The nanobody covered a patch on a PB1 domain-containing protein from Gongylonema pulchrum, made up of one face of a helix, the loop following it, and a neighbouring loop with an exposed aspartate. The surface mixed small hydrophobic side chains with acidic ones. All structures and binding effects described here were computed, and would need confirming by experiment.

Target sequence: MTMTTDASSSCIGIKWNHFGLFRRFQIPLSDAPERDIYKELLAKISTSVPDFSGRLAWKDEDGDMICFSSADEMRAAIAMCGDRLFRIHTIKGQHYLG

Starting nanobody: QVQLQESGGGLVQAGGSLRLSCAASGNTSDINLAGWYRQAPGKEREFVAAILYSGSTYYADSVKGRFTISRDNAKNTVYLQMNSLKPEDTAVYYCASGIFRYWGQGTQVTVSS

Co-folded model of the target and the binder:
């Protein structure tokens, strides 16, 4: 059993739904633990919405909105989605605390 | 730059166990996220289990309590211990790393009733 390395897939695609206004961009993939991909995501978002203060969420298989706010949570979300396109949504207010 | 190779699949009776391995080679200093996914005929690929660099693990509800993901960093290998197997676990199991940049070719797991 073998696999092929594909250098052209060095980025993950982001589709960001900001209250019904959609934007797409890419973030370089990094398996390196020191790389803060959540900060990189926020930097990209801030380019478009400089005052951004909302919470970010992804939709799981059950259709539930699941908040994330760290690189580790983001990596876990991407893993659970299993997709090179990571679909995220802005939600208002405080993170849902369960 | 990273190659993934699965092994350990096969035919097993319901209630049995299998251990899948995913060996990584190449530039493995980047392996922070490893996961197992499966696809049964006529179904979409679904998440099974993931392990983060921190050691935190996540499981699909359908496998919690029966499957255990683990990692041996010295061997650059990720394992999926599958216990109490059910016919519904029959699928091709894929490992992935690098936020889906690297995938294995898959290993067949068949659970007979």
């Amino acid at each position: 059993m073998t696999m092929t390395t594909d250098a052209s897939s060095s980025c993950i695609g982001i589709k960001w739904n900001h209250f019904g206004l959609f934007r797409r961009f890419q973030i370089p993939l990094s398996d390196a633990p020191e790389r803060d991909i959540y900060k990189e995501l926020l930097a990209k978002i801030s380019t478009s919405v400089p005052d951004f203060s909302g919470r970010l969420a992804w939709k799981d298989e059950d259709g539930d909105m699941i908040c994330f706010s760290s690189a580790d949570e983001m990596r876990a979300a991407i893993a659970m989605c299993g997709d090179r396109l990571f679909r995220i949504h802005t939600i208002k207010g405080q993170h849902y605390l369960g | 730059q990273v190659q993934l190779q699965e092994s350990g699949g096969g035919l097993v009776q319901a209630g049995g166990s299998l251990r899948l391995s995913c060996a990584a080679s190449g530039n493995t200093s980047d392996i922070n996220l490893a996961g197992w996914y499966r696809q049964a005929p006529g179904k979409e690929r679904e998440f099974v289990a993931a392990i983060l660099y921190s050691g935190s693990t996540y499981y699909a509800d359908s496998v919690k309590g029966r499957f255990t993901i683990s990692r041996d960093n010295a061997k650059n290998t990720v394992y999926l211990q599958m216990n109490s197997l059910k016919p519904e676990d029959t699928a091709v199991y894929y490992c992935a790393s690098g936020i889906f940049r690297y995938w294995g070719q898959g290993t067949q797991v068949t659970v007979s009733s």

Numbering runs sequentially along each chain, without an antibody scheme. At the start, the binder's CDR1 lay against target D31 and R75. CDR2 and framework residues Y37 and F47 covered the helix from D72 to M80, while CDR3 reached target L29, I78 and the G82–R84 loop. Each round altered the best design so far, the incumbent. Substitutions always refer to the binder.

## Round 1: S29Y/G98P

S29 in CDR1 grazed target P33, and G98 in CDR3 grazed L29 and D31. The pair came out about level in the prediction and was not kept. P98 rested on target A79, but binder F100 lost its contact there, so one contact may simply have replaced another. Y29 only brushed target D31.

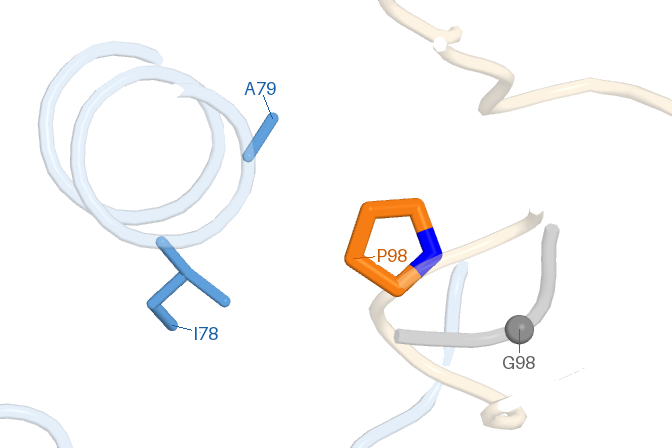
G98P near target I78 and A79, with the old binder laid onto the new pose, the old side chain gray, the new one orange and target residues blue. These views use one predicted model apiece and draw its polar contacts as dashes; only those that persist from model to model count as bonds in the text.

## Round 2: N32Y

N32 in CDR1 lay against target D31 and R75. Tyrosine was expected to enhance affinity, and this became the incumbent. Y32 packed on D31, the pose shifted, and the backbone of binder I99 gained a hydrogen bond to target R84. The benefit may have come from reseating the binder as much as from the ring's own contact.

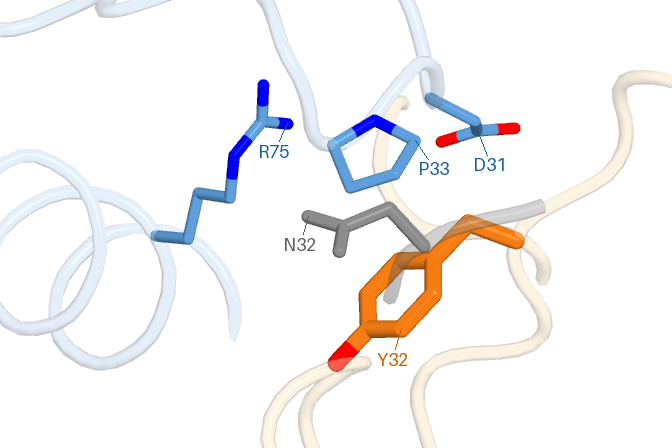
N32Y with target D31, P33 and R75.

## Round 3: R101I

R101 in CDR3 now rested on target T5. With isoleucine, the binder was less likely to bind, by the model. I101 touched T5 and S10, but the bond from binder I99 to target R84 disappeared. Losing that bond, or a positive charge facing a partly acidic surface, could have outweighed the added packing.

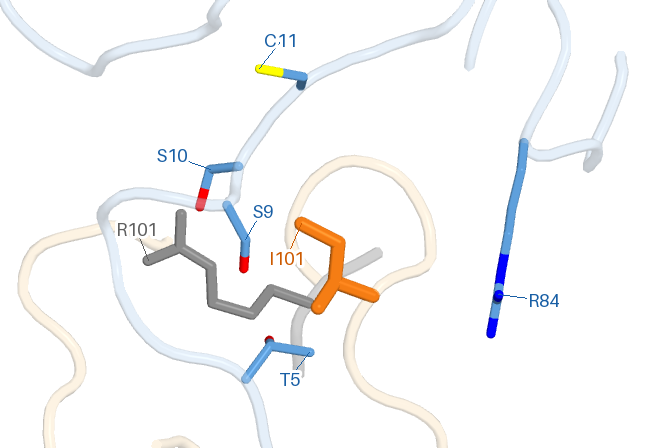
R101I with target T5, S9, S10 and R84.

## Round 4: Y58W

Y58 in CDR2 covered A76 and M80 on the target helix. Tryptophan came out behind in the prediction. It covered the same residues, and binder L33 gained contact with target A79, so the contacts did not explain the loss.

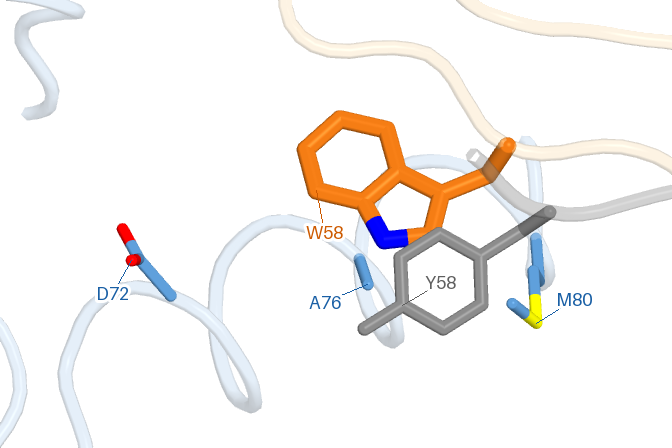
Y58W with target D72, A76 and M80.

## Round 5: A50Y/Y102V

A50 in CDR2 just reached target A79, while Y102 in CDR3 had no steady partner. The pair was expected to reduce affinity sharply. The model could no longer place the binder with confidence. A tyrosine at 50 may have crowded the helix, though neither substitution was tried alone.

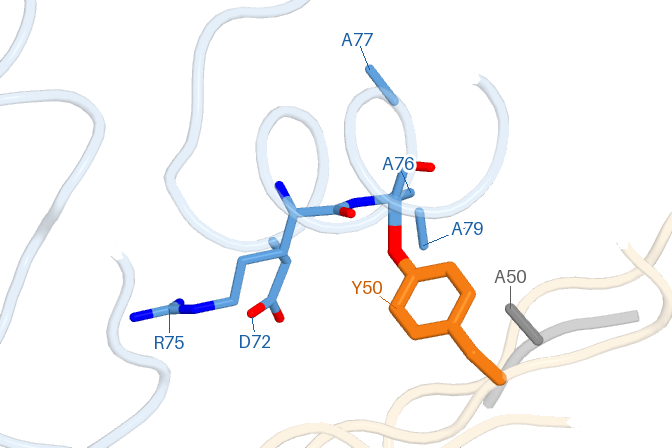
A50Y with target D72, R75, A76 and A79.

## Round 6: D30I/Y58D

D30 in CDR1 skimmed target D31, and Y58 lay over A76 and M80. This variant fell far behind in the prediction, and no reliable pose emerged. Putting a carboxylate where a ring had covered nonpolar side chains was a plausible cause, but D30I may have contributed.

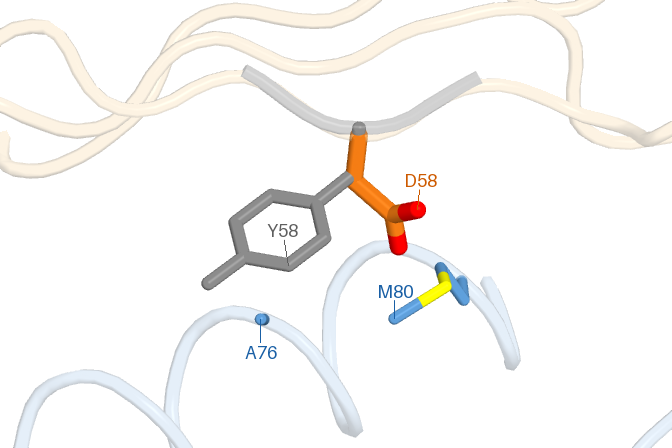
Y58D with target A76 and M80, the variant laid onto the earlier design's pose.

## Round 7: S56D/G98I

S56 in CDR2 made glancing contact with target D72, as G98 did with D31 and I78. By the model, the variant was less likely to bind. I98 packed on target A79, while D56 held no steady contact. Repulsion between D56 and target D72 was one possible reason.

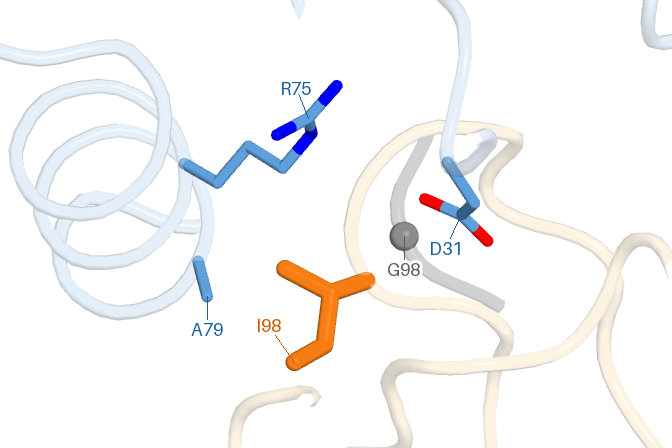
G98I with target D31, R75 and A79.

## Round 8: L52F/G98D

L52 in CDR2 sat on target D72, R75 and A76, while G98 still only grazed D31 and I78. The pair came out ahead in the prediction and became the incumbent.

F52 covered the same helix residues in a shifted pose. D98 packed on target S30 and D31 and hydrogen-bonded with D31, using both its own backbone and the target's. Binder Y32 gained a hydrogen bond to target D72, and the L33 backbone gained one to D31. This network apparently outweighed the neighbouring negative charges and the loss of two contacts, binder Y53 with target P33 and binder I99 with R84. The credit could not be divided between the substitutions.

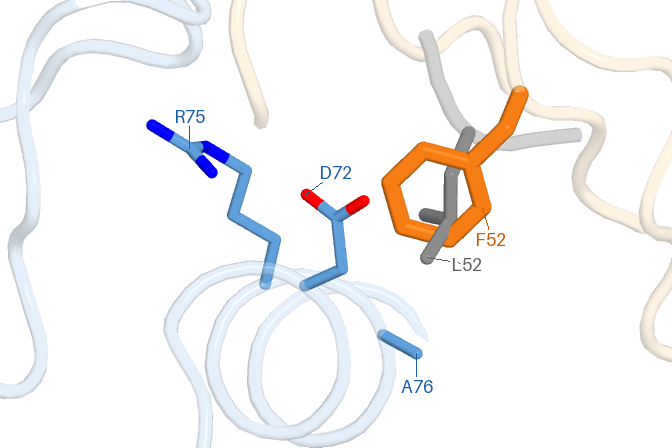
L52F with target D72, R75 and A76.

## Round 9: I99L

I99 in CDR3 bridged target L29 and I78. Leucine left predicted affinity essentially unchanged, and isoleucine stayed. L99 touched target L29, S30, D31 and R75, suggesting that either aliphatic shape could occupy this space.

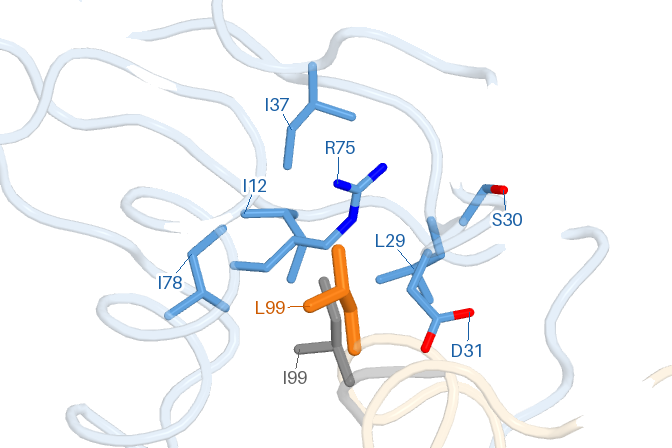
I99L with target L29, S30, D31, R75 and I78.

## Round 10: L33I/R101I

L33 in CDR1 packed on target D31 and R75 and bonded to D31 through its backbone, while R101 made a main-chain hydrogen bond with target D6. The variant was much less likely to bind, by the model. The pose shifted, taking I33 to target A79 and I101 to R84, and binder Y32 lost P33 and D72. R101I had already been unfavourable alone, and branching close to the backbone at 33 may also have disturbed CDR1.

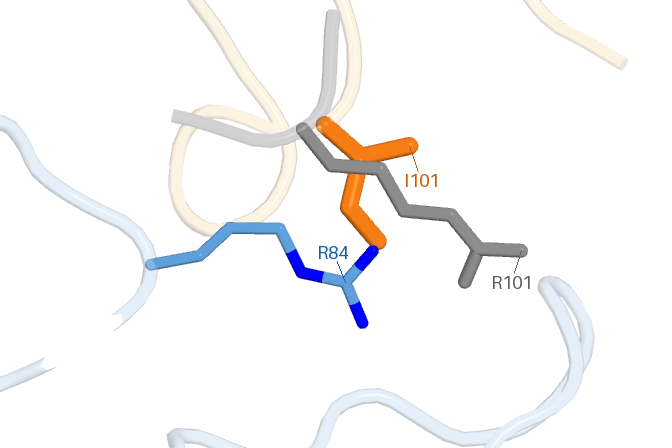
R101I with target R84, the old binder laid onto the new pose.

## Round 11: S29F/F100L

S29 had no steady target contact. F100 in CDR3 lay across target I78, A79 and G82–R84, with a backbone hydrogen bond to R84. Together the substitutions were expected to enhance affinity, and both were carried forward. F29 found no steady partner either, and L100 kept the packing except at A79 but lost the hydrogen bond. The contacts offered no clear reason for the gain, which could have come from either position.

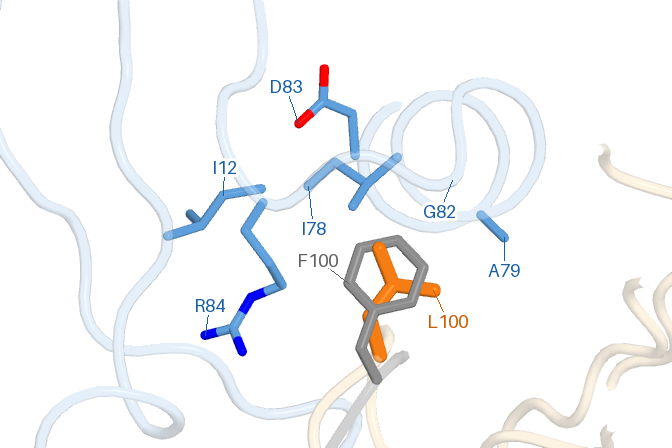
F100L with target I78, A79, G82, D83 and R84.

## Round 12: Y32N/L33I

Y32 by now touched target D31, P33, D72 and R75 and hydrogen-bonded to D72, while L33 packed on R75 and bonded to D31. The prediction put this pair far behind. N32 only brushed target P33 and R75, and I33 only brushed the helix. CDR1 had lost its hydrogen bonds and close packing together, which probably accounted for the drop.

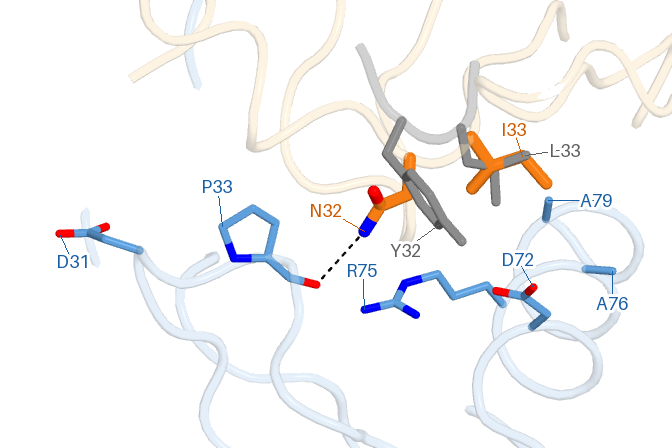
Y32N/L33I with target D31, P33, D72, R75, A76 and A79.

## Round 13: F52Y/L100M

F52 covered target D72, R75 and A76, and L100 lay on I78 and G82–R84. A large reduction in affinity was predicted. Y52 hydrogen-bonded to the D72 backbone but left A76, and binder Y32 lost its packing on D72. M100 kept leucine's partners and added a backbone bond to target R84. The extra hydrogen bonds evidently did not compensate, perhaps because the new hydroxyl disturbed the rings' fit against the helix.

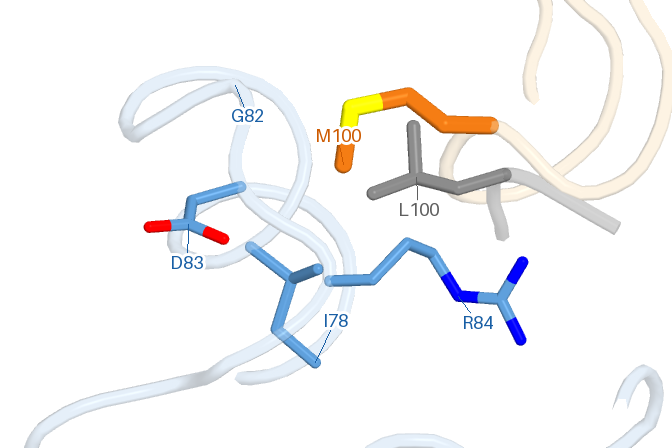
L100M with target I78, G82, D83 and R84.

## Round 14: Y32Q/Y58G

Y32 spanned the target's D31 loop and its helix, and Y58 covered A76 and M80. Replacing both made binding far less likely, by the model. Q32 had no steady contact, G58 scarcely reached M80, and binder F52 came away from target D72 and R75. Removing the flanking rings seemed to loosen the hold along the helix.

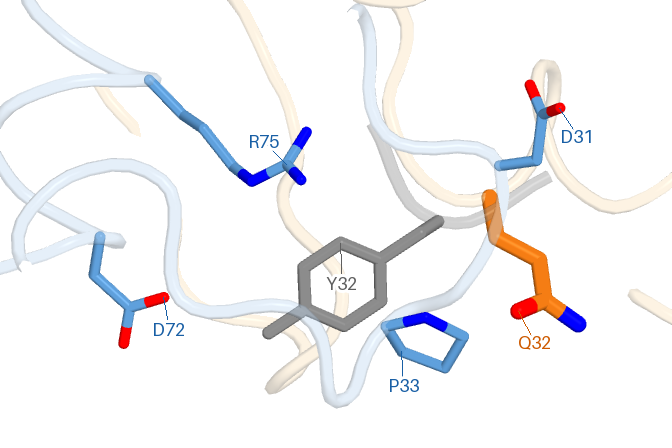
Y32Q with target D31, P33, D72 and R75.

## Round 15: Y58H/R101V

Y58 packed on target A76 and M80, and R101 on T5 and L29. The variant came out far behind in the prediction, and its position on the target was uncertain. Both positions had resisted substitution before, so either could have been responsible.

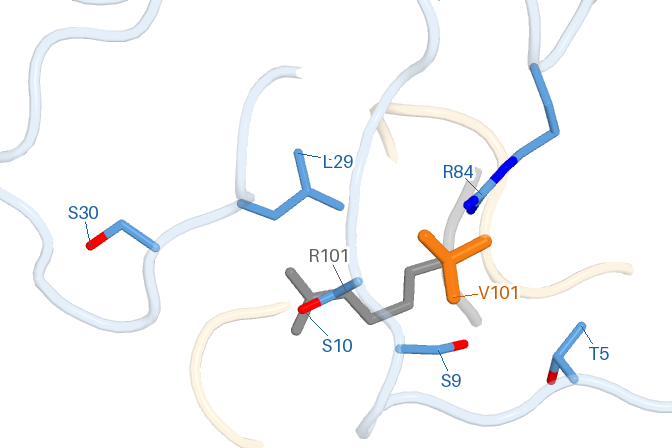
R101V with target T5, S10, L29 and R84.

## Round 16: D98N

D98 packed and hydrogen-bonded against target D31 despite their shared charge. The neutral amide was expected to reduce affinity. N98 kept the packing and the bond to the D31 backbone, but the bond from its own backbone was lost, as was the contact of binder Y102 with target T5. This isolated substitution favoured aspartate, perhaps because it held the loop in a better geometry.

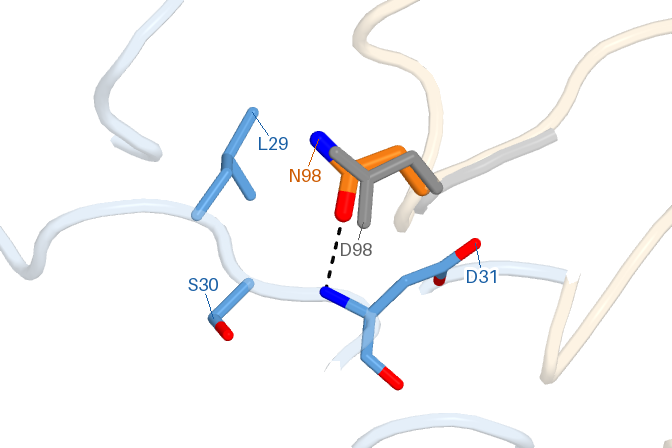
D98N with target L29, S30 and D31.

## Round 17: Y32K

Y32 lay among target D31, P33, D72 and R75. With lysine, the binder was less likely to bind, by the model. It adopted a different pose, with K32 on target S9 and S10. Although a positive charge might seem suited to two aspartates, it apparently could not replace the ring's packing and hydroxyl.

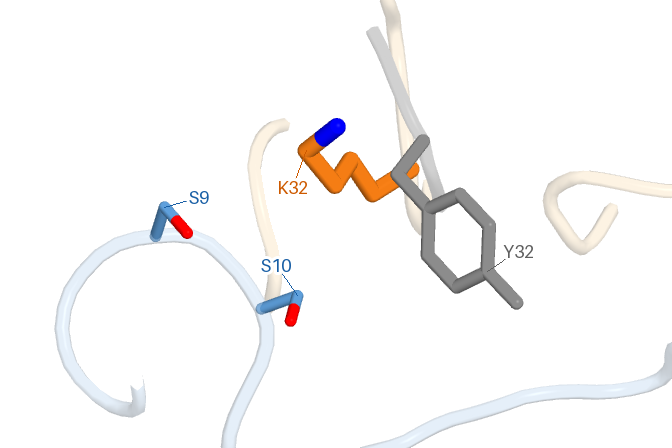
Y32K with target S9 and S10, the old binder laid onto the new pose.

## Round 18: Y32D/L100W

Y32 hydrogen-bonded to target D72 and packed beside it, while L100 rested on I78 and G82–R84. The pair came out behind in the prediction. Again the pose was different: D32 bonded to the backbone of target S10, and W100 lay on A79, G82 and D83. The resemblance to Y32K suggested that the tyrosine helped set the binder's orientation, though tryptophan's bulk may also have mattered.

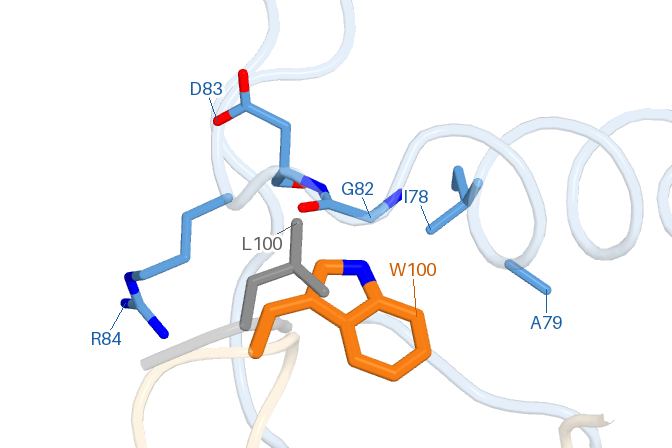
L100W with target I78, A79, G82, D83 and R84, the old binder laid onto the new pose.

## Round 19: Y58L/L100Y

Y58 spanned target A76 and M80, and L100 sat on I78 and the loop after the helix. These substitutions were expected to reduce affinity greatly. L58 reached only A76, and Y100 hydrogen-bonded to the backbone of target I78 and A79. As the pose shifted, binder S54 gained bonds to target D31, but Y32 lost D72 and L33 lost R75. The new bonds seemed a poor exchange for the CDR1 contacts.

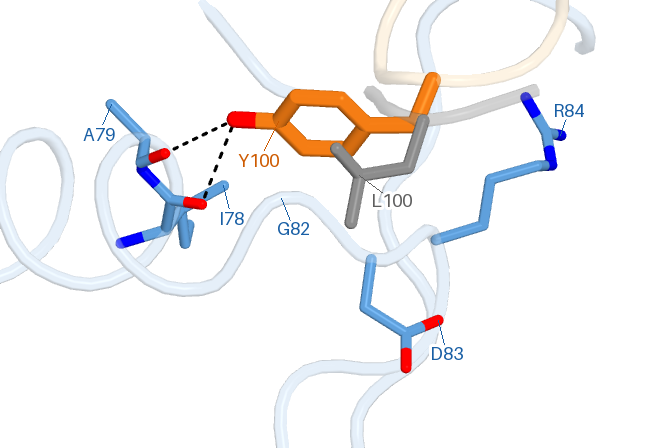
L100Y with target I78, A79, G82, D83 and R84, the old binder laid onto the new pose.

## What the target wants

The best design came from round 11 and carried S29F/N32Y/L52F/G98D/F100L. It finished far ahead of the start in the prediction, with a confidently modelled interface.

Final nanobody: QVQLQESGGGLVQAGGSLRLSCAASGNTFDIYLAGWYRQAPGKEREFVAAIFYSGSTYYADSVKGRFTISRDNAKNTVYLQMNSLKPEDTAVYYCASDILRYWGQGTQVTVSS

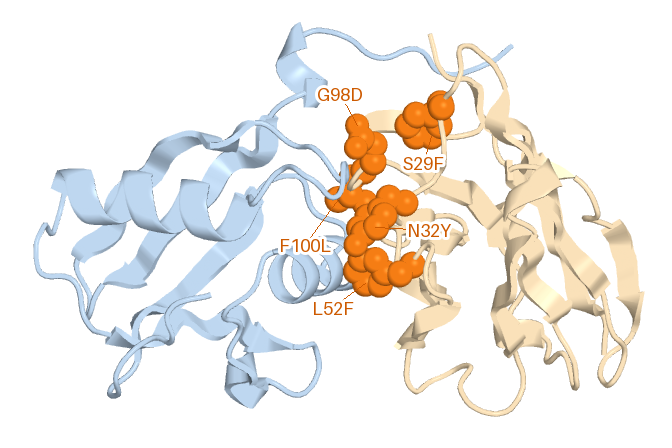
The whole final complex, with the target pale blue, the binder pale orange and the side chains that differ from the start as orange spheres.

The predictions favoured aromatic rings along the target helix: binder Y32 reaching from D31 and P33 to D72, F52 over D72, R75 and A76, and Y58 over A76 and M80. Framework Y37 and F47 completed this cover at A79 and M80, though they were never varied. At target D31, the model preferred hydrogen bonds involving the backbone, supplied by binder L33 and D98, even with like charges side by side.

In CDR3, the predictions favoured isoleucine or leucine at 99 against target L29, and arginine at 101 near T5. Leucine at 100 covered target I78 and G82–R84, but its advantage was never separated from that of F29.

The model disfavoured every tested replacement of Y32, Y58 or R101, with single substitutions supporting each preference. Isoleucine at 33, tyrosine at 50 or 52, and methionine, tryptophan or tyrosine at 100 also accompanied predicted losses, although only in pairs. Above all, the predictions argued against gaining contacts elsewhere at the expense of CDR1's hold on target D31, D72 and R75.